Nanobody design against an Ottowia 2'-5' RNA ligase family protein

The target is a 2'-5' RNA ligase family protein from Ottowia sp.

Target sequence: MPLPLPAPGLRRLFVCLLPHEPARHAIARLRSEWHWPAHRWWTESERLHVTVADPLYYADAELARLREGLRQLRFGPFTLRLQRAHVGGSHLVLQATPSPAFKALQAEVADLARRAHAPFWHRPGAHVTLSRDALGVAPPRLPQAIDWPVSEVCLVWLQLTPEVGRRHYEVLATCGASEALVAPAQLSFGFQ

Starting nanobody, numbered sequentially along the chain: QVQLQESGGGLVQAGGSLRLSCAGSGRTSSLTLRAWFRQAPGKEREFVSSIDLRIGFPVYRDSVKGRFTIARDNAANAVYLQMNSLKPEDTAVYYCAAVDRETDIWYWGQGTQVTVSS

In silico complex, binder last:
């Protein structure tokens, strides 16, 4: 089939966390130091993200209700700690340590989707994909954890960009964290 | 090769019912969304209803909500659109569509005519 025709009235949307510049730079530095096979592609820096709600297709009315619900979302700021590199199939990811705050955020997004009469789905746990071209590559070691502060949640439209033959991410709405709220703490006492 | 085949269209009186079916064949395992669109002569193709095959969540255009019901049968690789309380405004060619969640490529059936007479 040639390039897809537009599907009017539906958009592929997801809810995600975008990296601040220090996390973006730490990932770039990390990838430049790894012994990575020549000619294997990295996820482009502008497409790095942690998924909160996995991509689904939404009609215009659902999008409008999700945007309104996102404005009403309340959460406190927190930090994800990316600690383990993993290769599954063709995907190299950095996985975060378990985060009660992230789990609570996913639950809040699920609740807003339910109130919006919109679909919702997510995978457990937080991770960022560094490459989708990692088939057969042994996972490199992560020499130190990368901190990814979370102060904003984004509703993003995945678009096919025919001129360059790749997906473009357009932020449709954001919600900032409220410093008056305290996110659920991750229990970490350095015992082990 | 992905193929979608619609059936069940026809002529019906206003207030009547029809049930459209869409059978899929070929490599369909990554086709996450199934949808119905329609197009009347001289108008743009418009969304009618969709269902996500992984979560079973139906979505409807506002003008058909309460009258149309979309359902999936994953074992038969099929979706159905039950259309009740049909109106002349529902007259159109109805298209089944699916999208590959990995490539964003849309696949379309050839369409089935629904004609609602007053």
């Amino acid at each position: 089939m040639p390039l897809p025709l537009p599907a009017p009235g539906l958009r592929r949307l997801f809810v995600c966390l975008l990296p601040h510049e220090p996390a973006r730079h730490a990932i770039a530095r990390l990838r430049s130091e790894w012994h990575w096979p020549a000619h294997r592609w990295w996820t482009e820096s502008e497409r790095l993200h942690v998924t909160v709600a996995d991509p689904l297709y939404y009609a215009d009315a659902e999008l409008a209700r999700l945007r309104e619900g996102l404005r009403q979302l309340r959460f406190g700021p927190f930090t994800l700690r990316l600690q383990r590199a993993h290769v599954g199939g063709s995907h190299l990811v950095l996985q975060a340590t378990p985060s009660p705050a992230f789990k609570a955020l996913q639950a809040e997004v699920a609740d807003l989707a339910r109130r919006a009469h919109a679909p919702f789905w997510h995978r457990p746990g937080a991770h960022v994909t560094l490459s989708r071209d990692a088939l057969g590559v042994a996972p490199p070691r992560l020499p130190q954890a990368i901190d990814w502060p979370v102060s904003e949640v984004c509703l993003v439209w995945l678009q096919l960009t025919p001129e360059v033959g790749r997906r473009h991410y357009e932020v449709l709405a954001t919600c900032g964290a409220s410093e008056a709220l305290v996110a659920p703490a991750q229990l970490s006492f350095g015992f082990q | 090769q992905v193929q979608l085949q619609e059936s069940g269209g026809g002529l019906v009186q206003a207030g009547g019912s029809l049930r459209l079916s869409c059978a899929g064949s070929g490599r369909t395992s990554s086709l996450t969304l199934r949808a119905w669109f329609r197009q009347a002569p001289g108008k743009e193709r418009e969304f009618v209803s969709s269902i996500d095959l992984r979560i079973g969540f139906p979505v409807y255009r506002d003008s058909v909500k309460g009258r149309f019901t979309i359902a999936r049968d994953n074992a038969a690789n099929a979706v159905y659109l039950q259309m009740n309380s049909l109106k002349p405004e529902d007259t159109a060619v109805y298209y089944c569509a699916a999208v590959d969640r990995e490539t964003d490529i849309w696949y379309w059936g050839q369409g089935t005519q629904v004609t609602v007479s007053s």

None of these binders has been made or tested; all structures and binding effects are computed predictions.

1. Q: The starting design is the first template, the best design so far against which a mutant is compared. Its L33 in CDR1 rests on target Y57, and its V59 in CDR2 lies against target E62. What does L33V + V59I do?

A: Predicted binding is improved, and this mutant becomes the template. V33 still meets target Y57, while I59 keeps target E62 and also reaches P119. Binder W108 gains a contact with target A7. The extra carbon at 59 may fill more space, though the two replacements cannot be judged separately here.

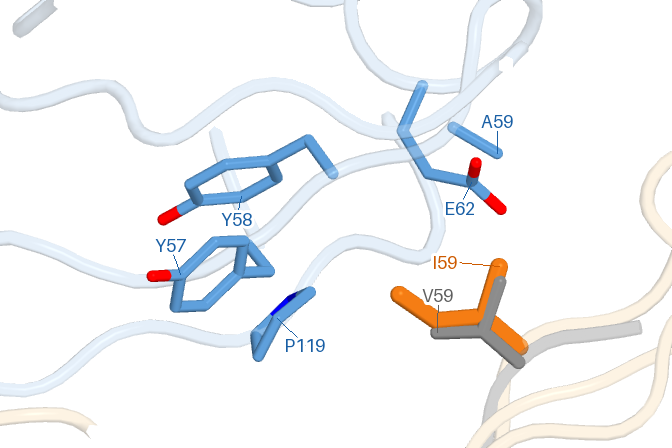
Binder V59I beside target Y57, Y58, A59, E62 and P119, with the old side chain gray, the new one orange and target residues blue. Throughout, dashed lines are the polar contacts of just the one model drawn; some don't hold up in repeat predictions, and the text doesn't count them.

2. Q: Binder D52 in CDR2 only grazes target L56, and V99 in CDR3 sits against target Y57. How does D52S + V99L fare?

A: Predicted affinity decreases sharply, so the template stays. The mutant has no reliable modelled position on the target. Leucine could be too long for the space beside target Y57, or the aspartate could help shape CDR2; either replacement may be responsible.

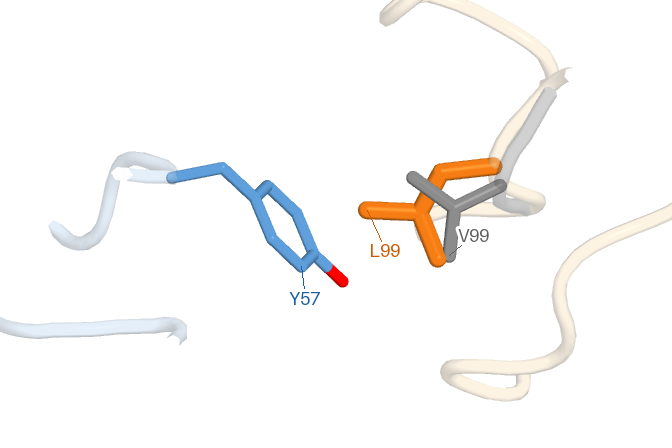
Binder V99L near target Y57, with the mutant overlaid on the template's pose.

3. Q: Binder F57 in CDR2 covers the target loop residues H117, A118 and P119, while V99 touches target Y57. What follows from F57L + V99Q?

A: The pair is predicted to be very damaging and is dropped. No convincing complex emerges. Leucine gives up a flat aromatic face, and glutamine brings a polar amide to a nonpolar contact. Both could matter, and their effects are not separated.

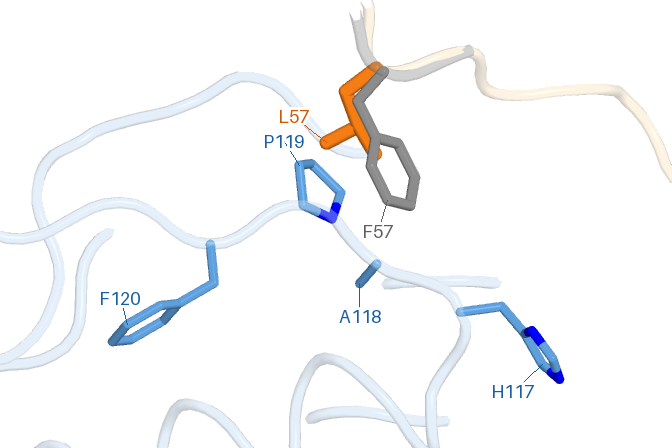
Binder F57L with target H117, A118, P119 and F120, the mutant superimposed on the template's pose.

4. Q: Binder I59 contacts target E62 and P119, and E102 in CDR3 forms a backbone hydrogen bond with target R167. What is the effect of I59T + E102A?

A: The modelled interface deteriorates severely, and the template is kept. The binder's placement becomes uncertain. Threonine offers less nonpolar surface, while alanine removes a negative charge near an arginine even though a backbone bond could survive. Either loss might contribute.

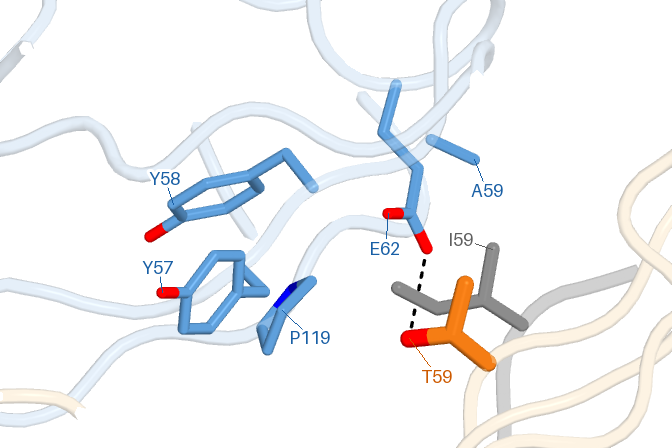
Binder I59T among target Y57, Y58, A59, E62 and P119.

5. Q: Binder I59 lies against target E62 and P119. What happens with I59L alone?

A: Predicted affinity increases, making this the new template. L59 retains target E62 and exchanges P119 for Y58. Leucine has the same atoms as isoleucine but branches farther from the backbone, so the gain probably comes from a better fit of shape.

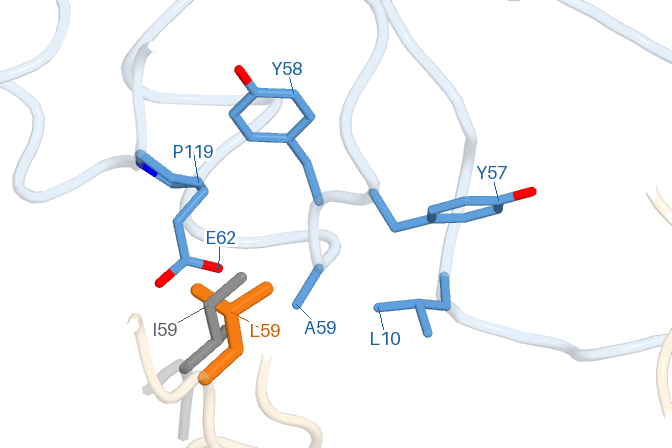
Binder I59L with target L10, Y57, Y58, A59, E62 and P119.

6. Q: Binder S50 in CDR2 just brushes target L10, and D104 in CDR3 forms salt bridges with target R12 and R167. How does S50G + D104F compare?

A: Predicted binding is greatly reduced, and neither replacement is kept. The mutant finds no dependable binding orientation. Phenylalanine cannot balance the two arginines' charge, which makes it a likely cause, although glycine may also loosen the binder's strand.

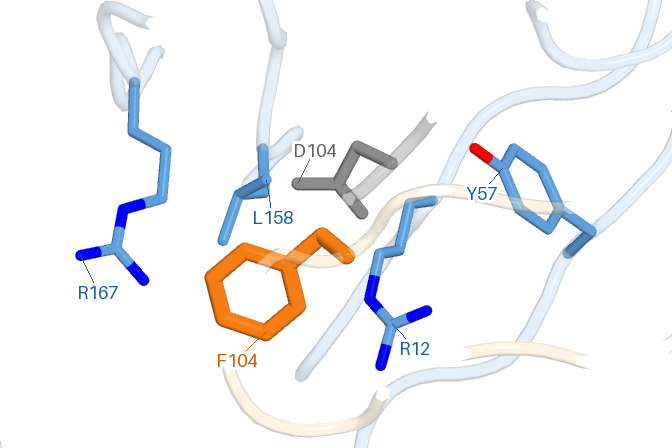
Binder D104F near target R12, Y57, L158 and R167.

7. Q: Binder R101 in CDR3 makes a backbone hydrogen bond with target R12, and their positive charges lie close together. What does R101K do?

A: Predicted binding is essentially unchanged, so the template keeps arginine. K101 preserves the backbone bond, and the close approach of like charges disappears. That apparent relief brings no clear benefit, suggesting the repulsion costs little.

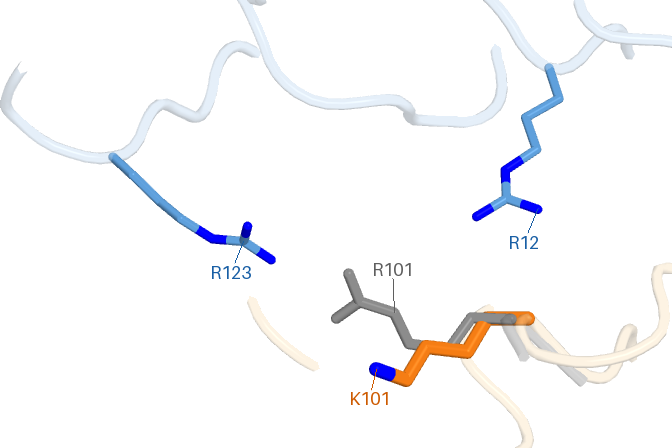
Binder R101K beside target R12 and R123.

8. Q: Binder L59 nestles against target Y58 and E62. What comes of L59V?

A: Predicted affinity is much lower, and leucine stays. V59 touches target A59 and E62 but loses Y58. With the rest of the binder held constant, leucine outperforms both valine and isoleucine, probably because its branched tip reaches the tyrosine.

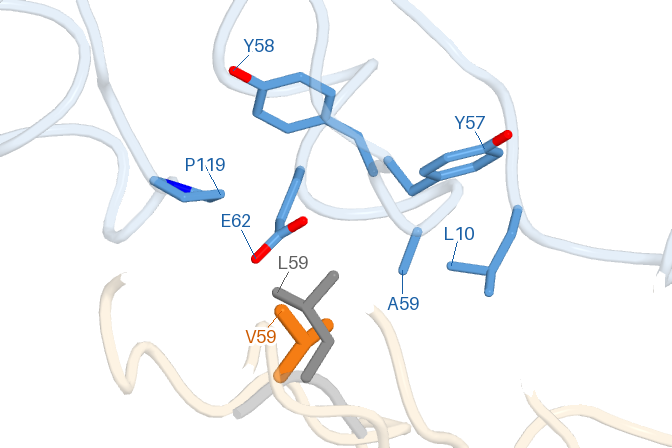
Binder L59V with target L10, Y57, Y58, A59, E62 and P119.

9. Q: Binder I55 in CDR2 leans on target W121. How does I55V fare?

A: The replacement is predicted to be tolerated, with no clear gain, and is not carried forward. V55 contacts target L56 in place of W121. One nonpolar contact appears to stand in for the other, so this position seems to allow some variation in size.

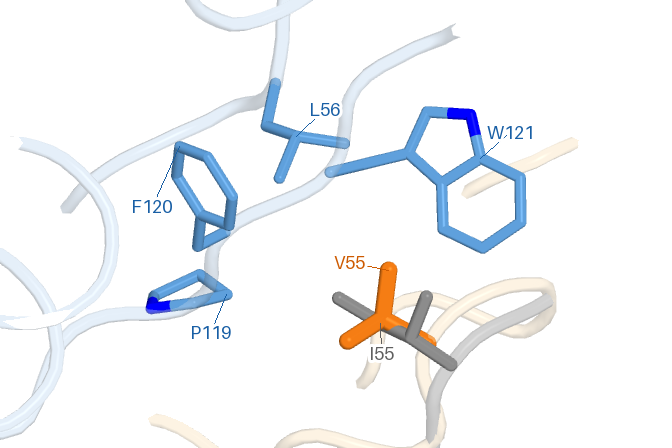
Binder I55V near target L56, P119, F120 and W121.

10. Q: Binder R101 has its backbone hydrogen bond to target R12 and shares that residue's positive charge. What is the result of R101E?

A: Predicted affinity falls steeply, and the template stands. The complex can no longer be modelled with confidence. Simple charge pairing would favor glutamate, so the contacts do not explain this. One possibility is that another acid near binder E102 and D104 disturbs CDR3, whereas arginine and lysine both suit the loop.

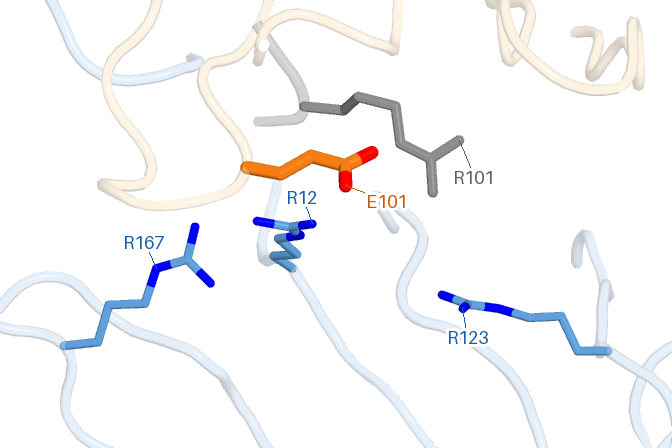
Binder R101E with target R12, R123 and R167.

11. Q: Binder F57 lies across target H117, A118 and P119. What does F57Y change?

A: Predicted binding is reduced, so phenylalanine is retained. Y57 of the binder hydrogen-bonds to the backbone of target H117 and still rests on A118 and P119. The new bond may not repay the cost of stripping water from the hydroxyl, or it may draw the ring away from its best position.

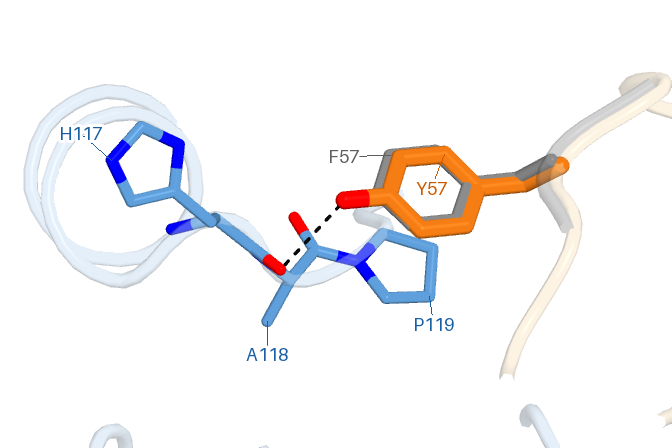
Binder F57Y against target H117, A118 and P119.

12. Q: Binder L59 touches target Y58 and E62. In CDR3, W106 contacts target A7, L10 and Y57, while Y107 has no lasting partner on the target. How does L59Y + W106K + Y107W perform?

A: The modelled interface deteriorates badly, and all three replacements are discarded. No trustworthy docked structure results. Lysine removes a broad ring from a nonpolar patch, and tyrosine may crowd the space that suits leucine, but no single replacement can be blamed.

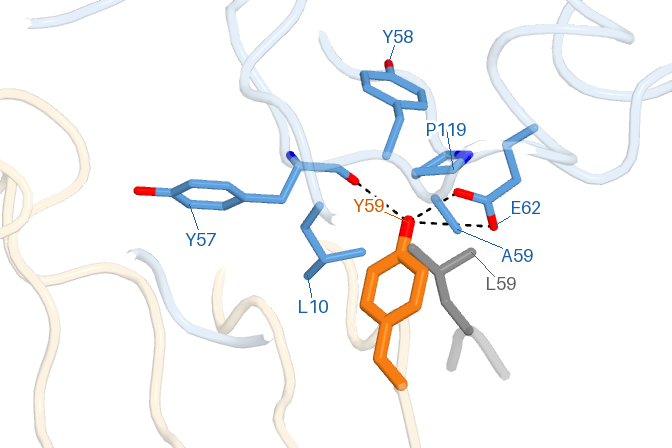
Binder L59Y among target L10, Y57, Y58, A59, E62 and P119.

13. Q: Binder V33 meets target Y57, whereas R34 in CDR1 and I105 in CDR3 make no persistent target contact. What does V33L + R34M + I105R do?

A: The combination is predicted to be advantageous and becomes the template. The restored L33 sits on target Y57, and M34 and R105 still have no steady partner there. Binder R54 gains a contact with target W121, while W106 loses target L10. These contacts do not readily explain the gain, which may involve the shape of the binder's loops and belongs to the set as a whole.

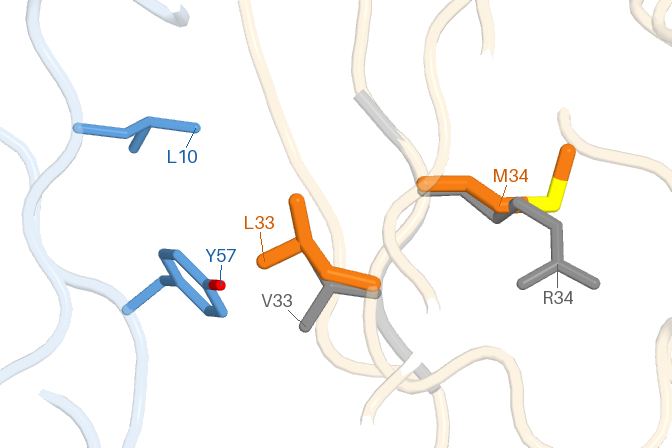
Binder V33L and R34M near target L10 and Y57.

14. Q: Binder L33 rests on target Y57, and nearby A35 has no consistent target contact. What follows from L33M + A35D?

A: Predicted affinity is far lower, leaving the template in place. The mutant lacks a well-defined bound arrangement. Aspartate may put a charge in a sheltered part of the binder, or flexible methionine may fit the tyrosine less well; the pairing leaves this open.

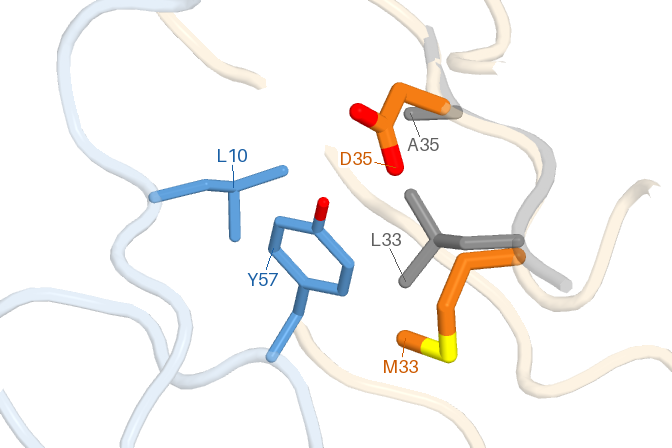
Binder L33M and A35D near target L10 and Y57, with the mutant overlaid on the template's pose.

15. Q: Binder S50 makes only a glancing contact with target L10. What is the effect of S50I?

A: Predicted binding is strongly reduced, and serine stays. I50 does press against target L10, so the added contact does not account for the result. The bulkier side chain may crowd neighboring residues and spoil their fit.

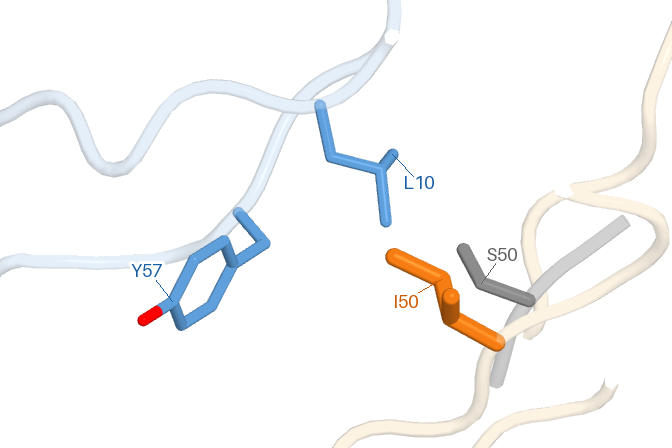
Binder S50I beside target L10 and Y57.

The best design is mutant 13, which differs from the start by R34M + V59L + I105R. Its predicted affinity is much higher than the starting design's, and its interface is modelled with confidence.

Final sequence: QVQLQESGGGLVQAGGSLRLSCAGSGRTSSLTLMAWFRQAPGKEREFVSSIDLRIGFPLYRDSVKGRFTIARDNAANAVYLQMNSLKPEDTAVYYCAAVDRETDRWYWGQGTQVTVSS

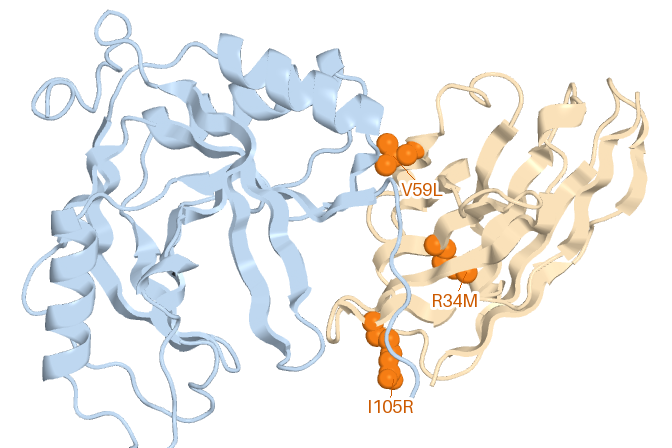
The whole final complex, with the target pale blue, the binder pale orange and side chains that differ from the start as orange spheres.

For this target, the predictions favor broad nonpolar coverage with a well-placed negative charge. Binder L33, V99 and W106 gather on target Y57. Framework F37 covers target A7 and P8, and F47 covers target L10 and A59. In CDR2, binder R54 and I55 meet target W121, while F57 lies on target H117, A118 and P119. Binder D104 pairs with target R12 and R167, and K65 pairs with target E62, though it also lies near the like-charged target R65.

Single replacements give the firmest guidance. The predictions favor leucine at binder position 59, against target Y58 and E62, phenylalanine over tyrosine at 57, and small serine over isoleucine at 50. They accept isoleucine or valine at 55 and arginine or lysine at 101, but disfavor glutamate at 101. Keeping binder V99, D104 and W106 also looks prudent, although these are only ever replaced alongside other residues. An extra contact, hydrogen bond or opposite charge does not by itself improve predicted binding here.